Designing a minibinder for a fungal MADS-box protein

The target is a MADS-box domain-containing protein from the fungal order Pleosporales, possibly just one domain of it.

Target sequence: MPTCQKPQAHAQSKARRAANNNYLKLCATLYEKLGKLCLEYGAEIYFIARRNGRITGFITPDEGGEPWSPPSQQSLSKMYPPPVLKSPANCRRARHKRAKAIHRETNSQHDARETTANVSSAD

Starting binder, 66 residues: HESIFERAMRRIESMSEGERRRFIRAFIRRLLEEGRMNSPAMRAFARRLRREYPSLFRLALRVIAQ

Backbone model:
């Protein structure tokens, strides 16, 4: 019997299933918006997210009908004009921009790596 | 020479609401299977669908999001 404390284990399993269902519902809503960008504006999108060890996502075709592949991080770093890339940790614009210009010597971008690991459309 | 998107719109115009919903589900699924979602003709179709048949446009988005 894998369950040892049935009332507590049951409550935790139910909460986890509810959270997973809510996550999937949010993904569906997101995919509808990404689909609109693709359909109406011709955006080529590569979105993947990892959660609880599982990868899901939404990938649009290129003009040839193949799954679109984003440029590598190296290619993105060389592009002109530079891509405008957003992240939740860098929505405080000054952190990234000031870290480049002034140096806080904090390397806080290392901290943001974990929170933005699933923003694969940028990577 | 009429594209598949122009033919699709012409067919939609002659259908009842129930027929339109069935047609759009099948049409969008076929386009997804064929990878034919990224073209100027598709964009024109999508914009016209959103303007003239907004409920069908919403249905198309739901099919894509599945």
């Amino acid at each position: 019997m894998p369950t040892c404390q049935k009332p507590q284990a049951h409550a935790q399993s139910k909460a986890r299933r509810a959270a997973n269902n809510n996550y999937l519902k949010l993904c569906a809503t997101l995919y509808e918006k990404l689909g609109k960008l693709c359909l109406e504006y011709g955006a080529e999108i590569y979105f993947i997210a990892r959660r609880n060890g599982r990868i899901t996502g939404f990938i649009t075709p290129d003009e040839g009908g193949e799954p679109w592949s984003p440029p590598s991080q190296q290619s993105l770093s060389k592009m002109y004009p530079p891509p405008v890339l957003k992240s939740p940790a860098n929505c405080r614009r000054a952190r990234h921009k000031r870290a480049k210009a002034i140096h806080r010597e904090t390397n806080s971008q290392h901290d943001a790596r974990e929170t933005t690991a699933n923003v694969s459309s940028a990577d | 020479h009429e594209s598949i998107f122009e033919r699709a719109m012409r067919r939609i115009e002659s259908m009842s609401e129930g027929e339109r919903r069935r047609f759009i589900r099948a049409f969008i699924r076929r386009l997804l299977e064929e990878g034919r979602m990224n073209s100027p003709a598709m964009r024109a179709f999508a914009r016209r669908l959103r303007r003239e048949y907004p409920s069908l446009f919403r249905l198309a988005l739901r099919v894509i999001a599945q």

The target's site comprises a helical face from Tyr31 to Tyr41, strand residues Phe58 and Pro61, and loops that include Gly42, Glu44, Asp62 and Glu63. All structures and binding changes here are computed, not measured. Each trial mutates the running best, initially the starting binder.

Problem 1. Is the I64V variant predicted to bind worse than the running best?

Solution. Yes, it is worse. Ile64, in the binder's fourth helix, rests against target Leu39 and Phe58. Valine is one carbon shorter and may cover them less well, but the variant has no reliable placement to confirm this.

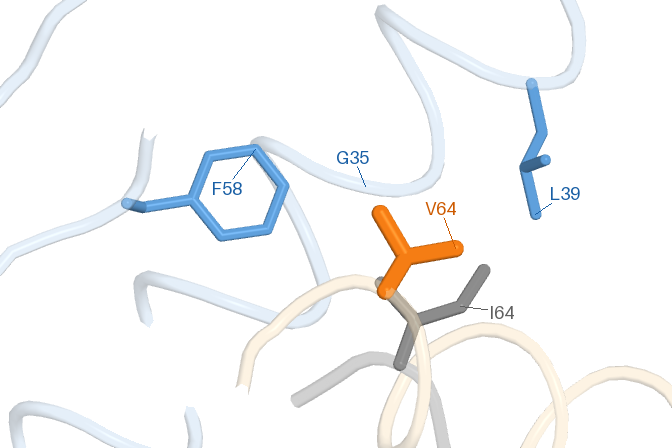
I64V near target Gly35, Leu39 and Phe58, with the old side chain gray, the new orange and target residues blue. The close-ups each come from a single predicted structure, whose polar contacts are dashed; the text goes by what most predictions agree on, which may be fewer bonds.

Problem 2. Does A65Y improve predicted binding?

Solution. No, it makes binding worse. Ala65, near the end of the fourth helix, sits against target Tyr31 and Glu32. A tyrosine ring may be too bulky there, though the variant's position is uncertain.

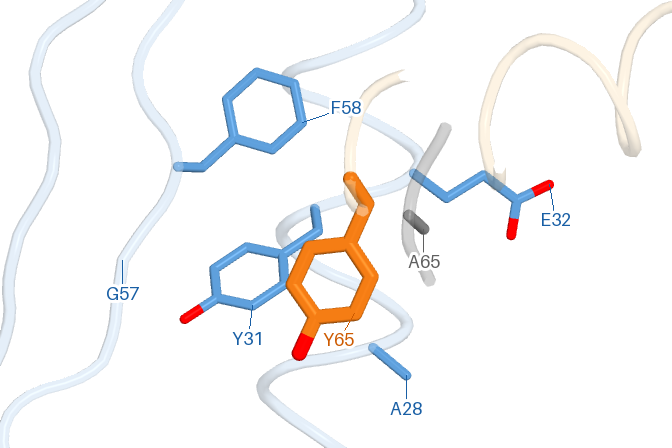
A65Y near target Tyr31, Glu32 and Phe58.

Problem 3. Does M37L compromise modelled binding?

Solution. No, it is an improvement. Met37, in the binder loop before the third helix, touches target Leu39 and Pro61. Leucine touches only Leu39, while binder Arg47 now leans on target Glu40. A less flexible hydrophobic side chain may seat the loop better. M37L is carried forward.

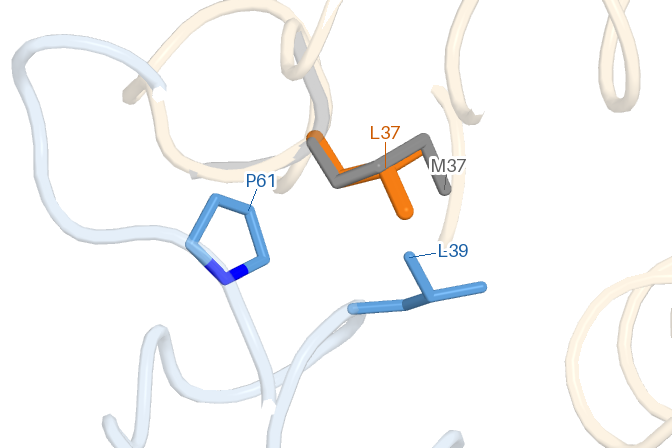
M37L beside target Leu39 and Pro61.

Problem 4. Suppose R47Y is introduced. What happens to predicted binding?

Solution. It decreases. From the third helix, binder Arg47 lies against target Glu40 and hydrogen-bonds to its backbone. Tyrosine makes no lasting contact, and binder Asn38 loses its hydrogen bond to target Glu44. Arginine's reach and positive charge probably suit this acidic surface better.

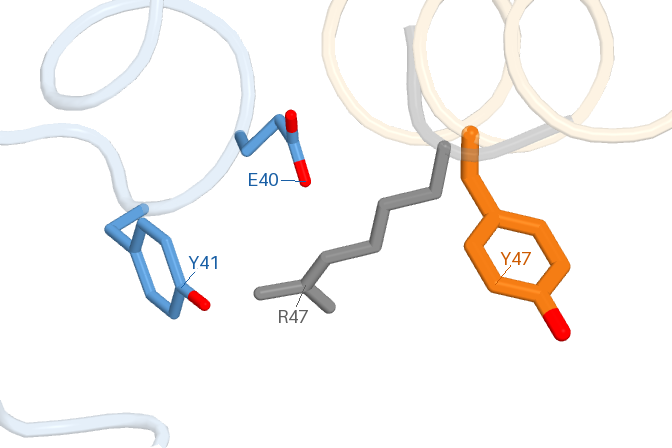
R47Y beside target Glu40 and Tyr41.

Problem 5. If N38A, F57Y and R62E were the only differences from the running best, would predicted binding remain the same?

Solution. No, it would fall sharply. Binder loop residue Asn38 hydrogen-bonds to target Glu44 and the Pro61 backbone, which alanine's side chain cannot do. In the fourth helix, Phe57 covers target Lys36 and Glu40, and Arg62 grazes Glu32, which a glutamate could repel. The variant cannot be placed reliably, and no single mutation can be blamed.

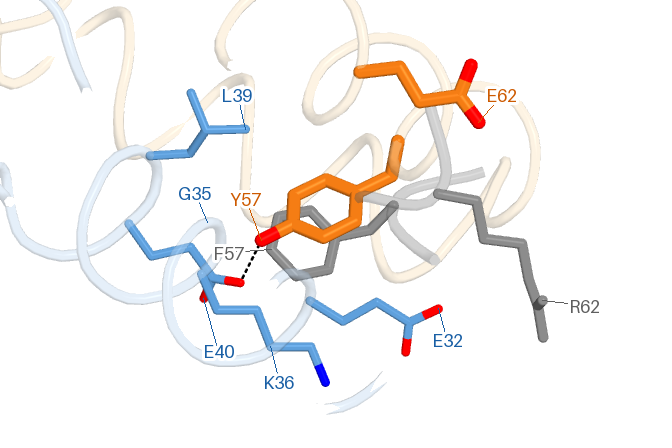
F57Y and R62E near target Glu32, Lys36 and Glu40.

Problem 6. Comment on whether L61V favours or disfavours modelled binding.

Solution. It disfavours binding. Leu61, in the binder's fourth helix, spans target Glu32, Gly35 and Lys36. Valine no longer reaches Lys36, and binder Leu37 and Met42 both lose target Leu39. Leucine's shape seems to fit the space over the glycine better.

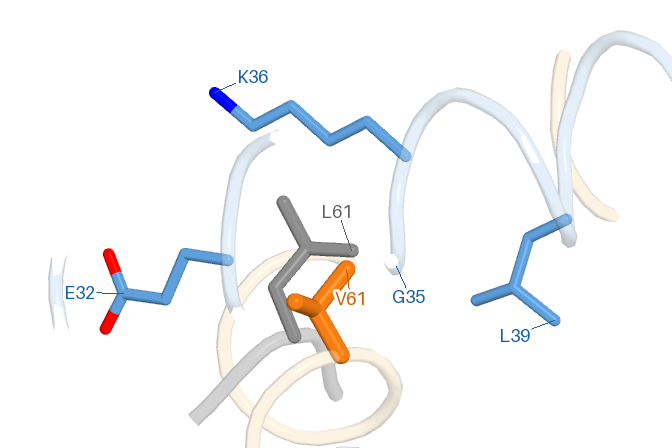
L61V against target Glu32, Gly35 and Lys36.

Problem 7. Is the R50H variant predicted to bind worse than the running best?

Solution. No, it is better. Arg50, in the binder's third helix, forms a salt bridge with target Glu40 but lies close to the positive Lys36. Histidine hydrogen-bonds to Glu40 instead and, being shorter and mostly neutral, probably relieves the repulsion. R50H is carried forward.

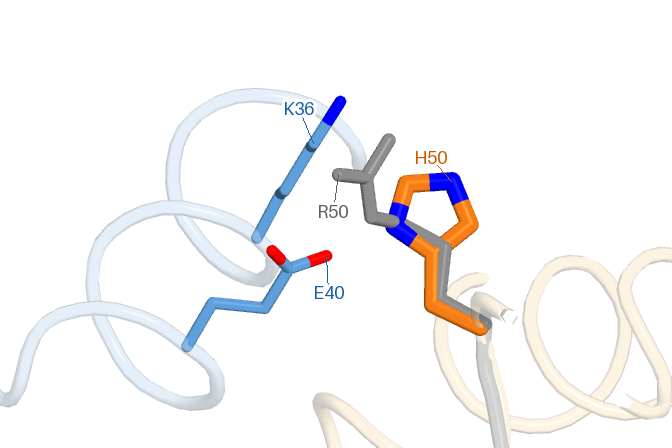
R50H with target Lys36 and Glu40.

Problem 8. Does I64V improve predicted binding now that the binder carries Leu37 and His50?

Solution. No, it is roughly neutral. Valine keeps target Phe58 but gives up Leu39. The improved binder may tolerate the shorter side chain better than the starting one does. The running best keeps Ile64.

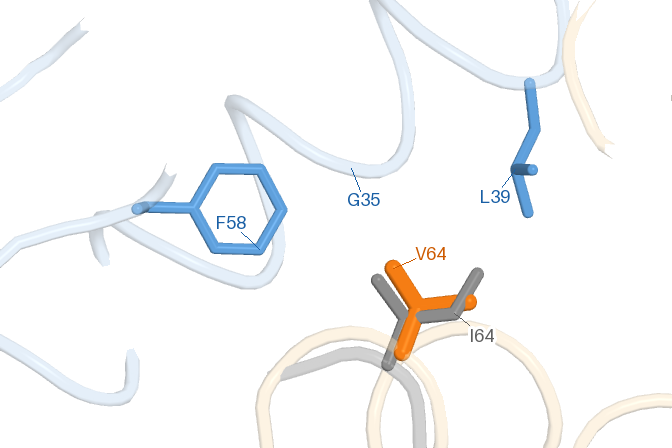
I64V near target Leu39 and Phe58.

Problem 9. Do L32M, S55G and I64V together compromise modelled binding?

Solution. No, they improve it. Binder positions 32, in the second helix, and 55, in the fourth, make no lasting target contact before or after. Val64 touches target Leu39 and Phe58, as isoleucine does. The contacts do not explain the gain. All three mutations are carried forward.

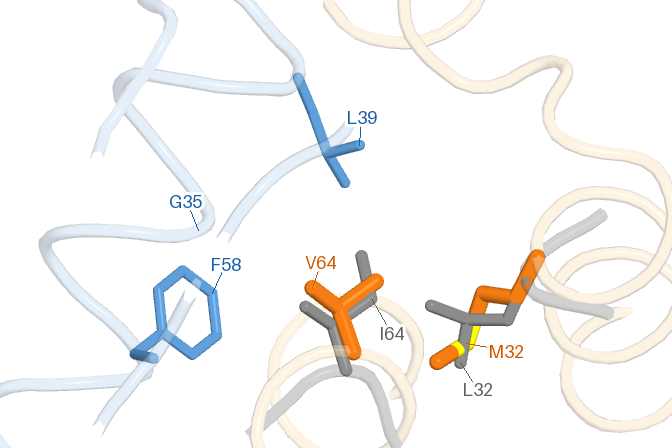
I64V and L32M, with target Gly35, Leu39 and Phe58.

Problem 10. Suppose R43Y, R47H and H50A are introduced together. What happens to predicted binding?

Solution. It decreases greatly. In the binder's third helix, Arg43 lies along target Glu40, Tyr41 and Gly42, while Arg47 and His50 both hydrogen-bond to Glu40. Losing two positive charges and a polar ring probably leaves that glutamate poorly partnered, but the variant has no dependable placement and the individual effects are unknown.

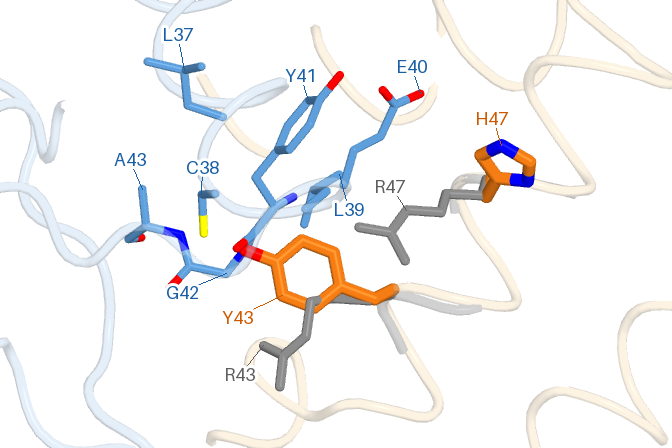
R43Y and R47H near target Glu40, Tyr41 and Gly42, with the variant laid onto the earlier design's pose.

Problem 11. If N38K were the only difference from the running best, would predicted binding remain the same?

Solution. No, it would drop steeply. Binder Lys38 forms salt bridges with target Glu44 and Glu63, but lacks asparagine's hydrogen bonds to Glu44 and the Pro61 backbone. Other contacts shift, with binder Met42 leaving target Leu39. Opposite charge apparently cannot replace a precise polar fit.

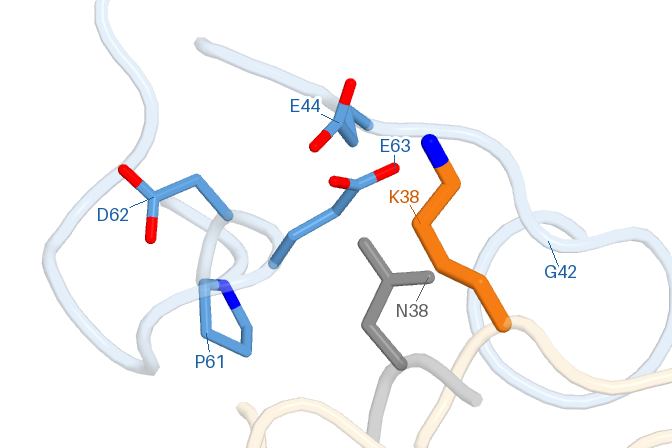
N38K among target Glu44, Pro61, Asp62 and Glu63.

Problem 12. Comment on whether R62T favours or disfavours modelled binding.

Solution. It strongly disfavours binding. Binder Arg62 only brushes target Glu32, and threonine makes no lasting contact. Farther away, binder Asn38 loses the target's Pro61 backbone, Asp62 and Glu63. Lost charge attraction or threonine's poorer fit to a helix may contribute, since so light a contact hardly explains the drop.

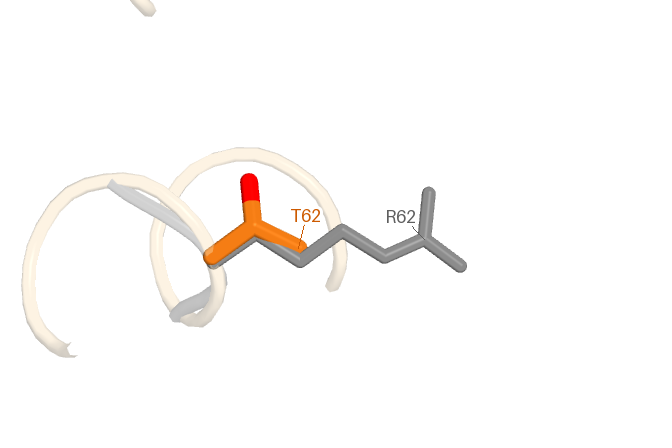
R62T, with the old binder laid onto the new pose and no target residue close enough to draw.

Problem 13. Is the N38H variant predicted to bind worse than the running best?

Solution. Yes, far worse. Binder His38 keeps the hydrogen bond to the target's Pro61 backbone but merely rests against Glu44. Binder Met42 again leaves target Leu39, suggesting that the larger side chain displaces its neighbours.

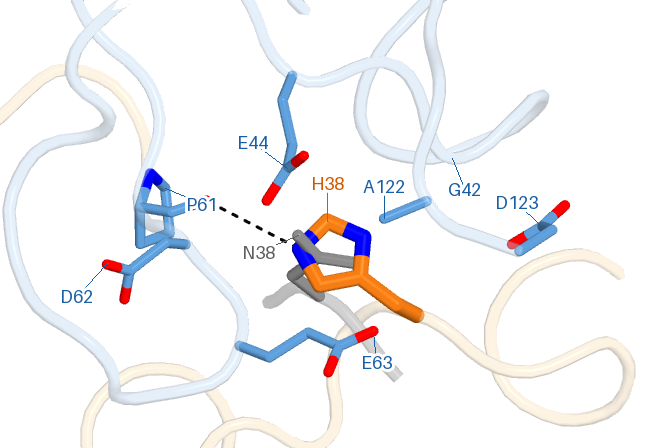
N38H among target Glu44, Pro61, Asp62 and Glu63.

Problem 14. Does M42I improve predicted binding?

Solution. No, it makes binding worse. Met42, in the binder's third helix, presses on target Leu39. Isoleucine scarcely reaches it, and binder Val64 loses it too. Methionine's length and flexibility seem to matter as well as its hydrophobicity.

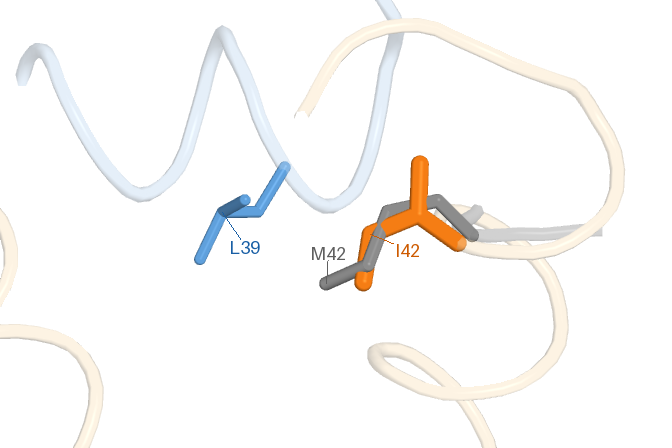
M42I beside target Leu39.

Problem 15. Does V64I compromise modelled binding?

Solution. No, it about matches the running best, which keeps Val64. Both side chains touch target Leu39 and Phe58. This reversal suggests that the gain in trial 9 comes from L32M, S55G or both.

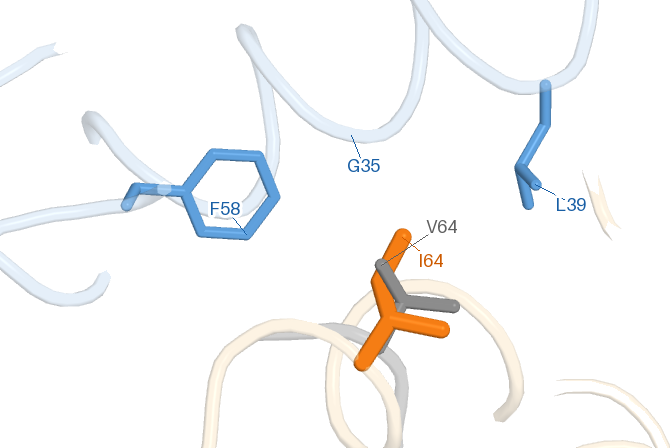
V64I near target Leu39 and Phe58.

Problem 16. Suppose N38T is introduced. What happens to predicted binding?

Solution. It decreases sharply. Binder Thr38 hydrogen-bonds to the backbone of target Pro61 and Asp62 but misses Glu44. Lysine, histidine and threonine all lack asparagine's hydrogen bond to Glu44, so bridging that residue and the backbone is probably what counts.

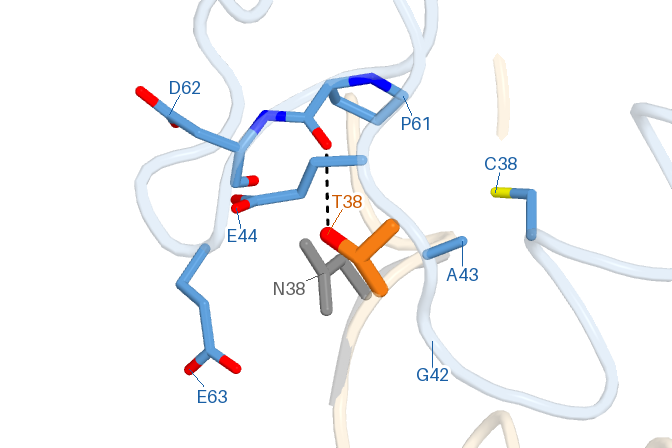
N38T among target Glu44, Pro61 and Asp62.

Problem 17. If R62K were the only difference from the running best, would predicted binding remain the same?

Solution. Yes, roughly, and Arg62 stays. Binder Lys62 forms a salt bridge with target Glu32, which arginine only skims. Taken with R62T, this suggests that a long, positive side chain matters more than the bridge itself.

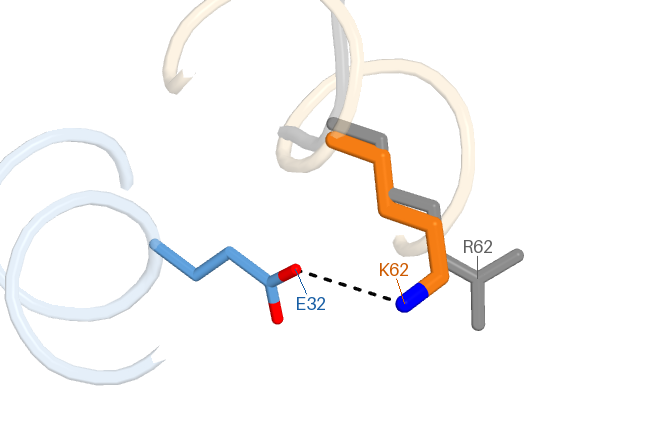
R62K with target Glu32.

Problem 18. Comment on whether L37K favours or disfavours modelled binding.

Solution. It heavily disfavours binding. Binder Leu37 makes a hydrophobic contact with target Leu39, where a charge would probably be costly to bury despite the acidic loops nearby. The lysine variant's placement is too uncertain to check this.

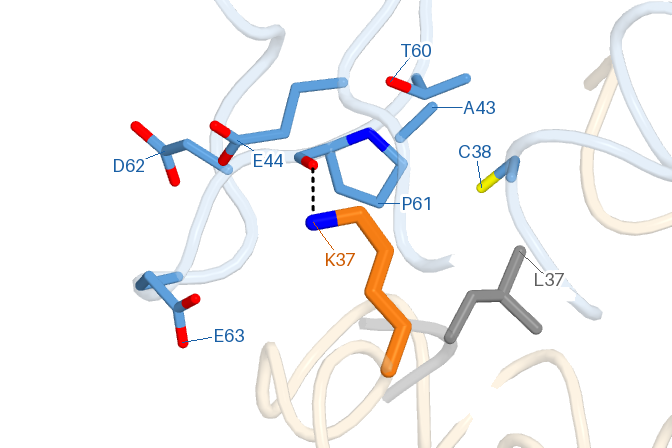
L37K near target Glu44, Pro61, Asp62 and Glu63.

Problem 19. Is the L61R variant predicted to bind worse than the running best?

Solution. Yes, much worse. Binder Arg61 touches target Glu32 and Lys36 but loses leucine's contact with Gly35, and binder Met42 leaves target Leu39. A new salt bridge from binder Arg62 to Glu32 does not compensate. A long, charged side chain probably fits poorly over the glycine and beside Lys36.

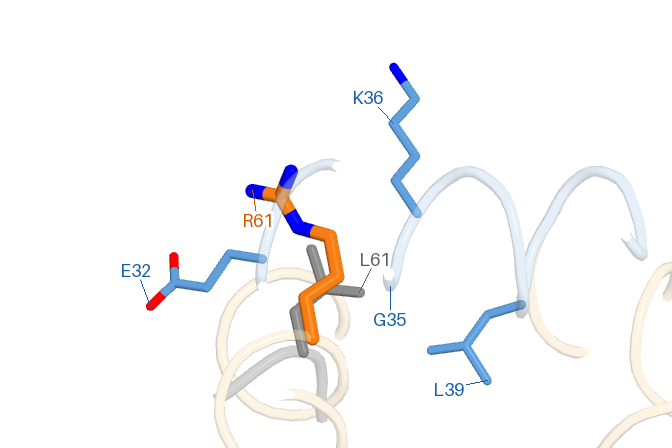
L61R against target Glu32, Gly35 and Lys36.

The overall best design comes from trial 9 and carries L32M, M37L, R50H, S55G and I64V. It is predicted to bind far better than the start, with a confidently modelled interface.

Final binder: HESIFERAMRRIESMSEGERRRFIRAFIRRLMEEGRLNSPAMRAFARRLHREYPGLFRLALRVVAQ

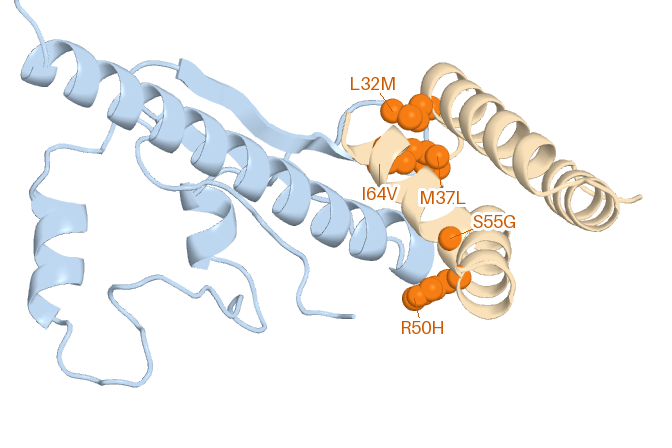
The final complex, with the target pale blue, the binder pale orange and side chains that differ from the start as orange spheres.

The predictions favour a hydrophobic cluster around target Leu39, made of binder Leu37, Met42, Ala46 and either valine or isoleucine at 64, which also covers target Phe58. Along the target helix, they favour binder Leu61 over Gly35, a small Ala65 against Tyr31, and arginine or lysine at 62 near Glu32. Target Glu40 is best served by binder Arg47 and His50, with Arg43 and Phe57 alongside. Binder Asn38, linking target Glu44 to the Pro61 backbone, tolerates none of the replacements tried.

The predictions disfavour positive charge at binder positions 37, 38 and 61, and prefer histidine to arginine at 50, beside target Lys36. They also disfavour tyrosine at 47 or 65, and the early-branching Ile42, Val61 and Thr62. Although this site is acidic, shape and well-placed hydrogen bonds appear to count for more than extra salt bridges.